Nanobody variants against an RNA-binding S4 domain-containing protein

The starting design is a 125-residue nanobody: QVQLQESGGGLVQAGGSLRLSCTTSGFTSSIKAISWFRQAPGEEREFVGAINWKGEQSYYADSVKGRFTISRDNAKNTFYLQMNSLKTEDTAVYYCAAAKRNGLMRTGPENYDYWGQGTQVTVSS

Its target is an RNA-binding S4 domain-containing protein: MTSFKINSEYIELIKLLKACGVAENGGHAQAMVDAGDIRVNGEIEKRKRAKLKPGDKVETPQGSITIE

Modelled complex:
């Protein structure tokens, strides 16, 4: 479980996956989302531009990330 | 070539605060992230925290979370490490480092391409 701090009201899921290093690039991030590899607050998230806000929990194959 | 220079280290009492600076120069357009590491005598370099070049996202080691904050100066050449509620175990040489690739949670030193020379922080009881 790791915490990832943002200085904005939200970060898009694709950007989060790249910024934290779970995805190598945008194409990799999109493939993970399309494959159902990503859960947000317990639910599979298929929207690659989903807006993630402080308090949201993102589950990835590499571990869980809490947005702060 | 990118050059990093730390400053602001010194002696401080436990419970105190200190702000370190990392001034960047050279060909910085390739830099995606700035991080701070620390190394106590006889220890490996330990990741402290990282911030992306634009200053929009950051990530911290559990041992410093809530006490340390990384920020970017609007002048764009300098990043800061604000250290609050210092403990004696925070005593170390602090290094700033820069990476050419994204990925703030890539915390190993091998992920960083450029390093400063370090600044000593000593926290007394």
């Amino acid at each position: 479980m790791t915490s990832f701090k943002i200085n904005s009201e939200y970060i898009e899921l694709i950007k989060l996956l790249k910024a934290c290093g779970v995805a190598e690039n945008g194409g990799h991030a999109q493939a993970m989302v399309d494959a159902g590899d990503i859960r947000v607050n317990g639910e599979i998230e298929k929207r690659k531009r989903a807006k993630l806000k402080p308090g949201d929990k993102v589950e990835t194959p590499q571990g869980s990330i809490t947005i702060e | 070539q990118v050059q990093l220079q730390e400053s602001g280290g010194g002696l401080v009492q436990a419970g105190g605060s200190l702000r370190l600076s990392c001034t960047t120069s050279g060909f910085t357009s390739s830099i995606k992230a700035i991080s701070w590491f620390r190394q106590a005598p006889g220890e490996e370099r330990e990741f402290v925290g990282a911030i992306n070049w634009k200053g929009e996202q950051s990530y911290y080691a559990d041992s410093v979370k809530g006490r340390f904050t990384i920020s970017r100066d609007n002048a764009k050449n300098t990043f800061y490490l604000q250290m609050n509620s210092l403990k004696t175990e925070d005593t170390a040489v602090y290094y700033c480092a820069a990476a050419k690739r994204n990925g703030l949670m890539r915390t190993g030193p091998e992920n960083y391409d450029y390093w400063g020379q370090g600044t000593q922080v000593t926290v007394s009881s």

Numbering runs sequentially along each chain. The binder's CDR2 lies along the target's N-terminal segment, where binder E56 and S58 form backbone hydrogen bonds with target N7 and K5. In CDR3, binder G103, L104 and M105 bond to the backbone of target A19 and C20 at the end of a helix. Binder K65 and R106 form salt bridges with target E68 and E24, respectively.

All structures and effects here are computed rather than measured experimentally. Each substitution is made in the parent, the best binder so far, which stays in place unless a mutant outranks it.

What does G55->Q do? Predicted affinity is essentially unchanged, so glycine stays. Both residues hydrogen-bond to target N7 through their backbone, which needs no particular side chain. Binder N102 also gains contact with target A19, without evident benefit.

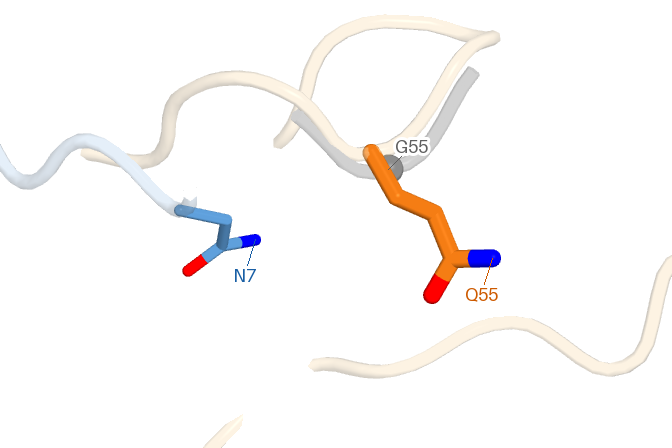
G55->Q beside target N7, with the old side chain gray, the new one orange and target residues blue. Only one of the repeated predictions is pictured each time, with dashes for its possible hydrogen bonds; the text follows the consensus of the predictions, so the two can differ.

How does Q57->Y fare? It is predicted to boost binding and becomes the parent. Glutamine lies against target F4 and I11, whereas tyrosine meets F4, I6 and A19. The ring probably suits this nonpolar patch between strand and helix. Binder E56 also gains a salt bridge to target K15.

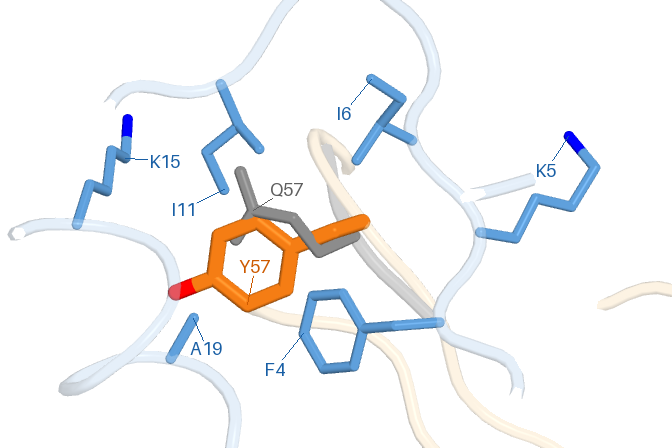
Q57->Y among target F4, I6, I11 and A19.

What about Y57->D? Predicted affinity decreases sharply. Tyrosine's ring is gone from target F4, I6 and A19, and the mutant cannot be placed reliably. A short, charged side chain is probably a poor match for that hydrophobic surface.

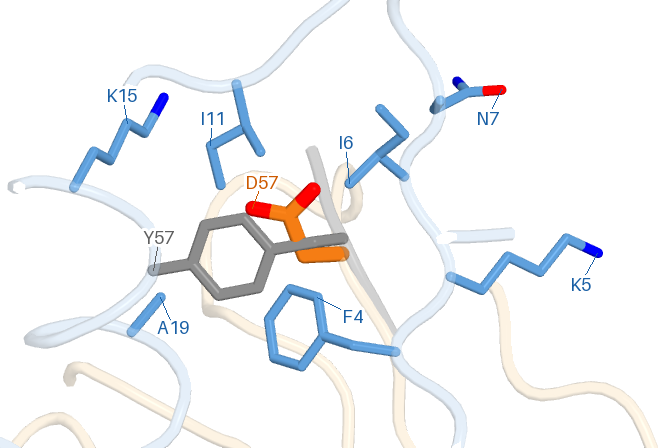
Y57->D near target F4, I6 and A19.

What follows from R106->Y? This mutant is expected to be a weaker binder. Arginine hydrogen-bonds to the backbone of target G21, which a rigid tyrosine may fail to reach, although the mutant's position is too uncertain to tell.

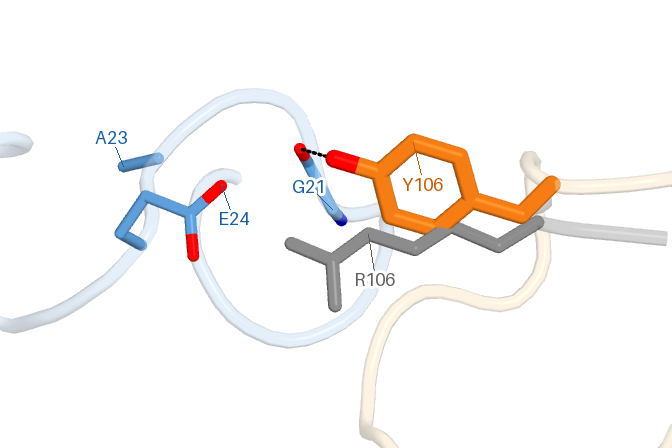
R106->Y with target G21, A23 and E24.

How does M105->I affect the complex? It is predicted to destabilize it severely. Methionine rests against target C20 and I65 while its backbone bonds to C20. No dependable arrangement emerges for isoleucine, whose shorter, branched side chain may not fit where flexible methionine does.

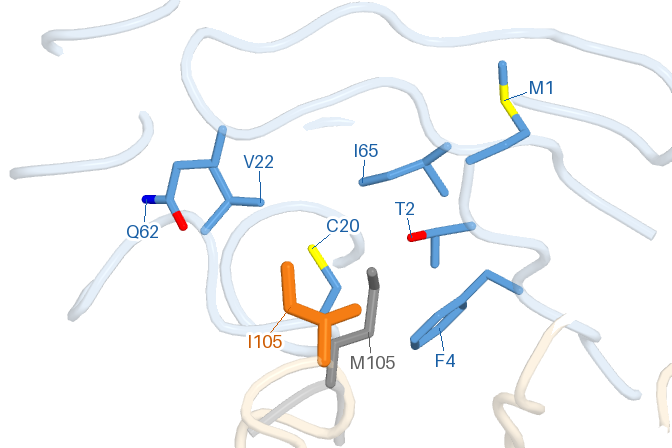
M105->I amid target T2, F4, C20 and I65.

Does S58->Q make a difference? Predicted affinity increases, and the substitution is kept. The backbone bond to target K5 is unchanged, so local contacts do not explain the gain. A new salt bridge between binder R101 and target E24 may contribute.

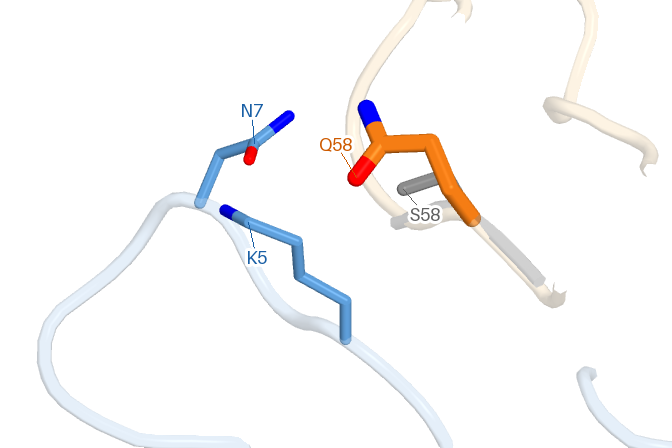
S58->Q beside target K5 and N7.

What happens with R101->K? It is predicted to diminish binding. Arginine pairs with target E24, while lysine holds no lasting contact with the target. Both are positive, so arginine's longer reach and broader hydrogen-bonding group probably matter.

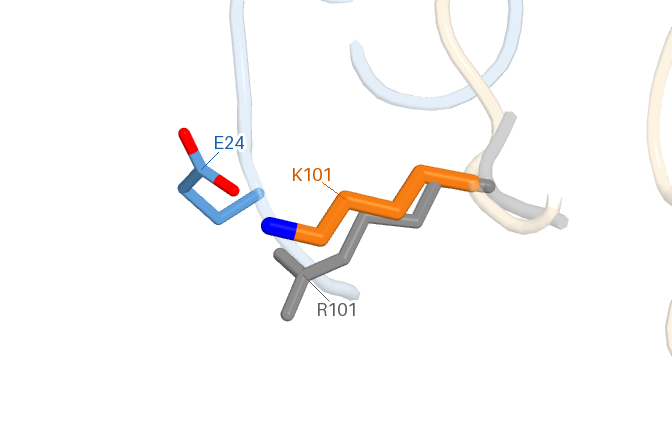
R101->K and target E24.

How does the design respond to Y59->P? The substitution is predicted to be highly damaging. Tyrosine lies against target T2 and S3, and the mutant has no trustworthy placement. Proline restricts the backbone and lacks an amide hydrogen, so it may distort the adjoining stretch that pairs with the target.

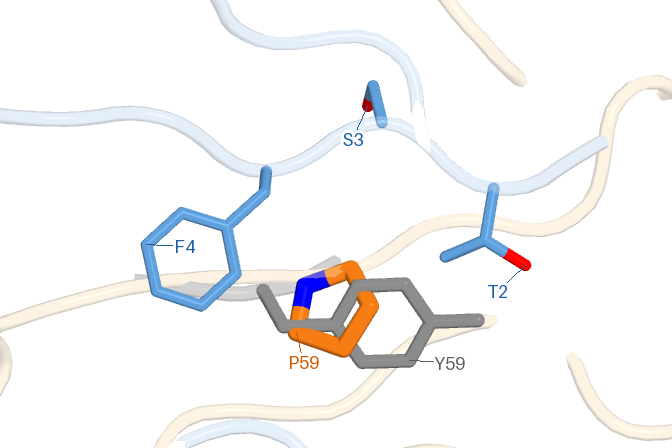
Y59->P near target T2, S3 and F4.

What does M105->I do now that the parent carries Q58? Again, a much weaker binder is expected. Methionine here touches target T2, C20 and I65, and isoleucine once more leaves the binding geometry unresolved. The repeat suggests that hydrophobicity alone is not enough at this site.

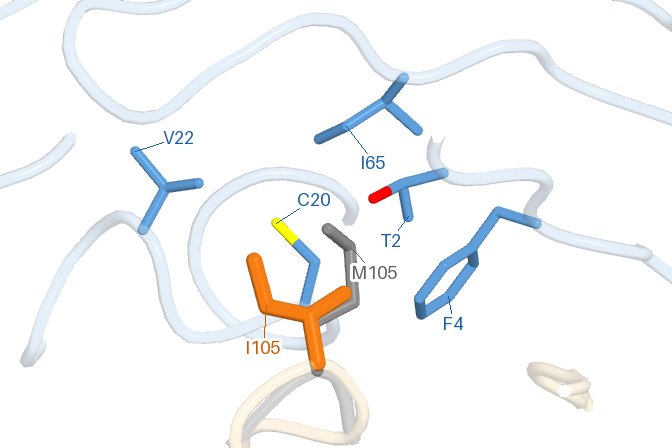
M105->I with target T2, C20, V22 and I65.

And G103->T? Predicted affinity decreases steeply. Glycine makes a backbone hydrogen bond with target A19, while the mutant's fit cannot be established. Threonine may crowd the helix end or resist a loop shape that glycine adopts easily.

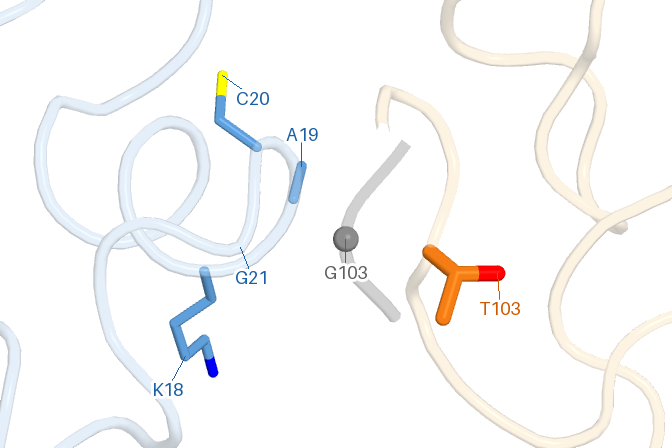
G103->T beside target K18, A19, C20 and G21.

What is the effect of E56->W? It is predicted to destabilize the complex greatly. Glutamate bonds through its backbone to target N7 and forms a salt bridge with target K15. Tryptophan removes the charge and may be too bulky, though its actual placement is uncertain.

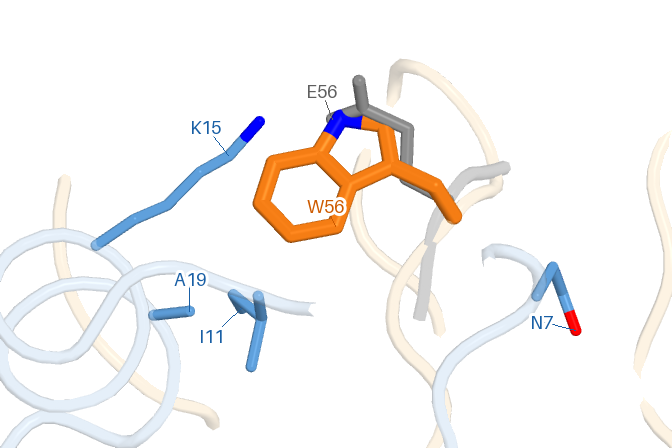
E56->W laid onto the parent's pose, near target N7, I11, K15 and A19.

How does Q58->W compare with its parent? It is expected to be a stronger binder and is carried forward. Tryptophan keeps the backbone bond to target K5 and adds packing against K5, I6 and N7. That broad coverage probably outweighs the loss of binder E56's salt bridge to target K15.

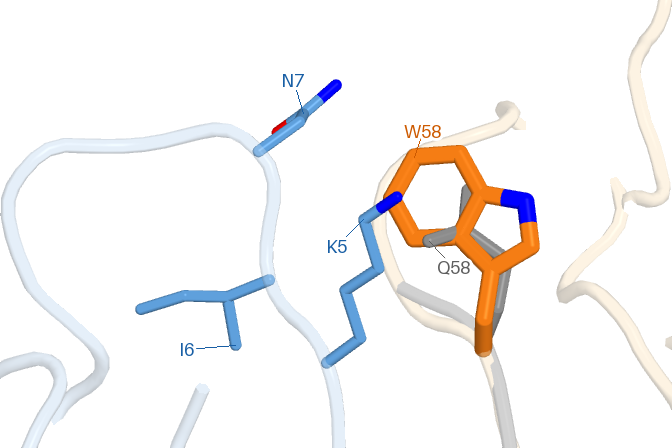
Q58->W alongside target K5, I6 and N7.

What comes of N102->E? It is predicted to be advantageous and joins the parent. Asparagine only grazes target K18, whereas glutamate settles against target A19. Binder Y57 meanwhile loses a hydrogen bond to target K15. Nearby target lysines may favor the negative charge, but no new salt bridge appears, so the reason remains tentative.

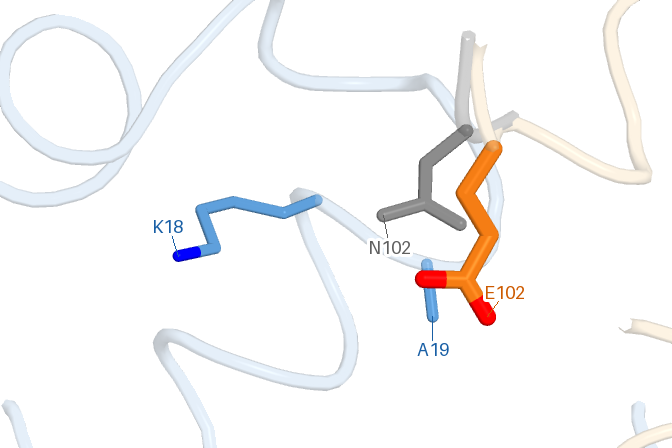
N102->E near target K18 and A19.

Where does L104->F lead? It is predicted to diminish binding greatly. The backbone bond to target A19 survives, and binder Y57 regains its bond to target K15, but leucine's contact with target F4 is lost. The larger, flat ring probably fits this space poorly.

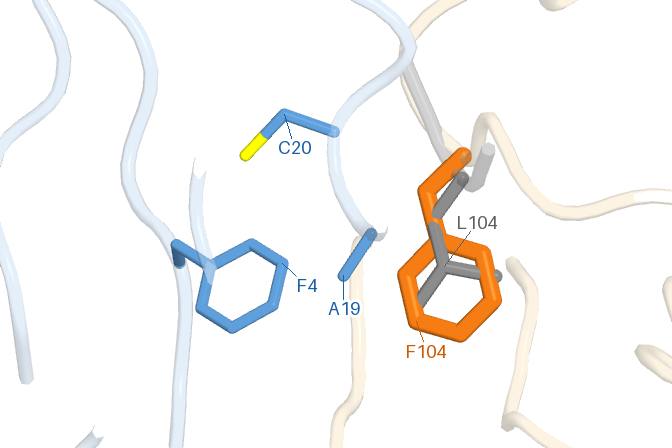
L104->F with target F4, A19 and C20.

What about L104->I? This substitution is predicted to stabilize the complex and is retained. Isoleucine preserves both the packing with target F4 and the backbone bond to A19, while binder E102 loses its contact with target A19. The contacts do not explain the gain, which may reflect a subtly better shape.

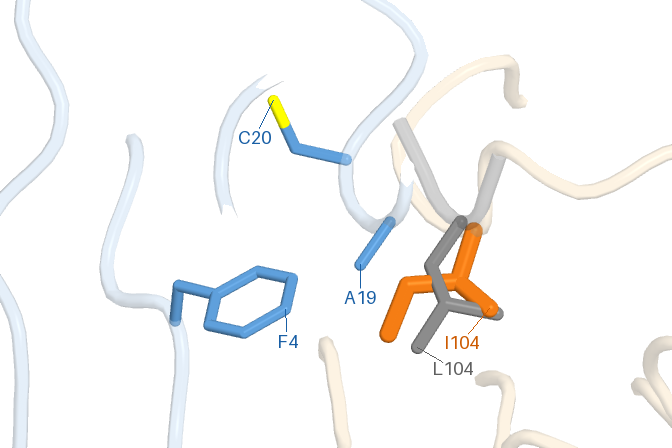
L104->I with target F4, A19 and C20.

Does E56->S change anything? Predicted affinity decreases. In this parent, glutamate again pairs with target K15. Serine keeps the backbone bond to target N7 but cannot form that salt bridge, and binder G55 loses its own bond to N7. As with tryptophan, losing the charge may be part of the cost.

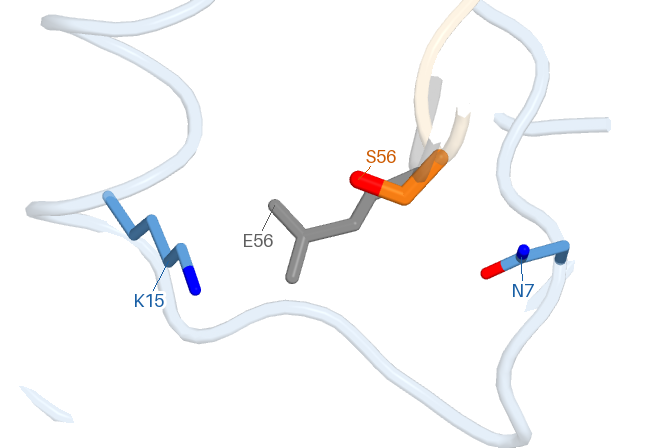
E56->S beside target N7 and K15.

How does Y59->T turn out? It is predicted to boost binding and becomes the parent. Threonine trades tyrosine's packing against target T2 and S3 for contact with M1 and a hydrogen bond to the S3 backbone. Binder F47 and M105 also reach target M1, and binder Y60 meets target K5, although binder K65 loses its bond to target S3. A smaller residue without proline's backbone constraints may let the target's N-terminus settle closer.

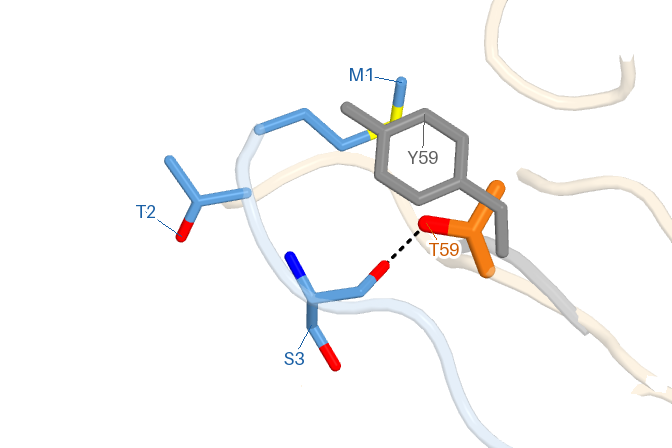
Y59->T near target M1, T2 and S3.

What does R106->K do? It is predicted to be damaging, so arginine stays. Lysine still touches target G21 but lacks arginine's hydrogen bond to that residue's backbone and its salt bridge with target E24. Together with the tyrosine mutant, this suggests that the site favors arginine's guanidinium group.

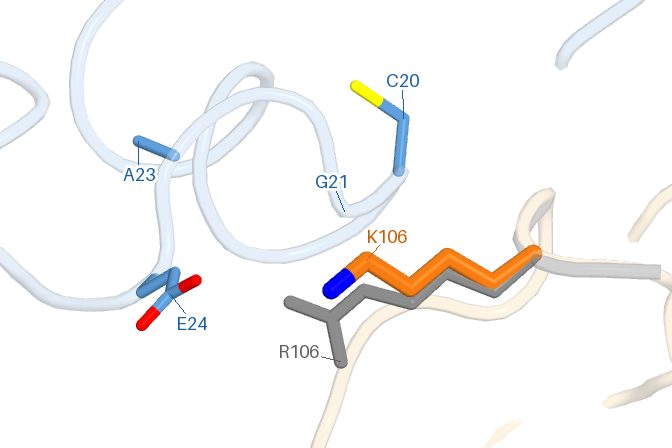
R106->K with target C20, G21, A23 and E24.

The best design overall carries Q57->Y + S58->W + Y59->T + N102->E + L104->I. Its interface is modelled with confidence, and it is expected to be a much stronger binder than the start.

Its sequence is: QVQLQESGGGLVQAGGSLRLSCTTSGFTSSIKAISWFRQAPGEEREFVGAINWKGEYWTYADSVKGRFTISRDNAKNTFYLQMNSLKTEDTAVYYCAAAKREGIMRTGPENYDYWGQGTQVTVSS

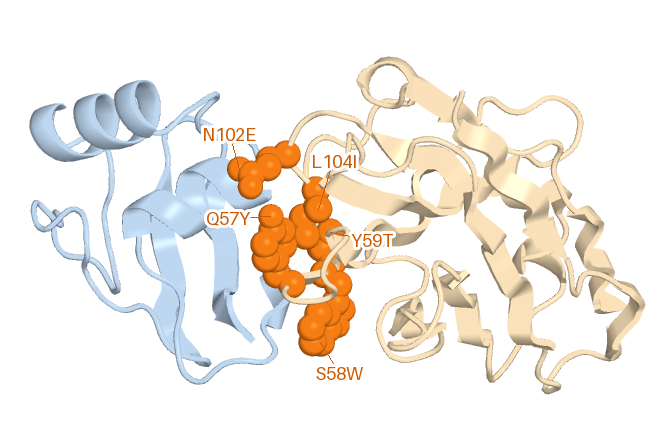
The whole final complex, with the target pale blue, the binder pale orange and side chains that differ from the start as orange spheres.

What does this target want from a binder? The predictions favor backbone pairing in two places, CDR2 with target K5 and N7, and CDR3 with target A19 and C20, supported by well-fitted side chains. In the binder's CDR2, they favor tyrosine at 57 against target F4 and A19, a broad tryptophan at 58 along the strand, and a small, hydrogen-bonding threonine at 59. In CDR3, they favor glycine at 103, a compact aliphatic isoleucine at 104 and a flexible methionine at 105. Around this core, they prefer arginines at binder 101 and 106 facing target E24, and glutamates at binder 56 and 102, although the contacts of those acidic side chains vary between models.

The predictions argue against aspartate at binder 57, proline at 59, threonine at 103, phenylalanine at 104, isoleucine at 105, and tryptophan or serine at 56. They also disfavor tyrosine at 106 and lysine in place of either arginine, the latter suggesting that a side chain's reach and shape count here along with its charge.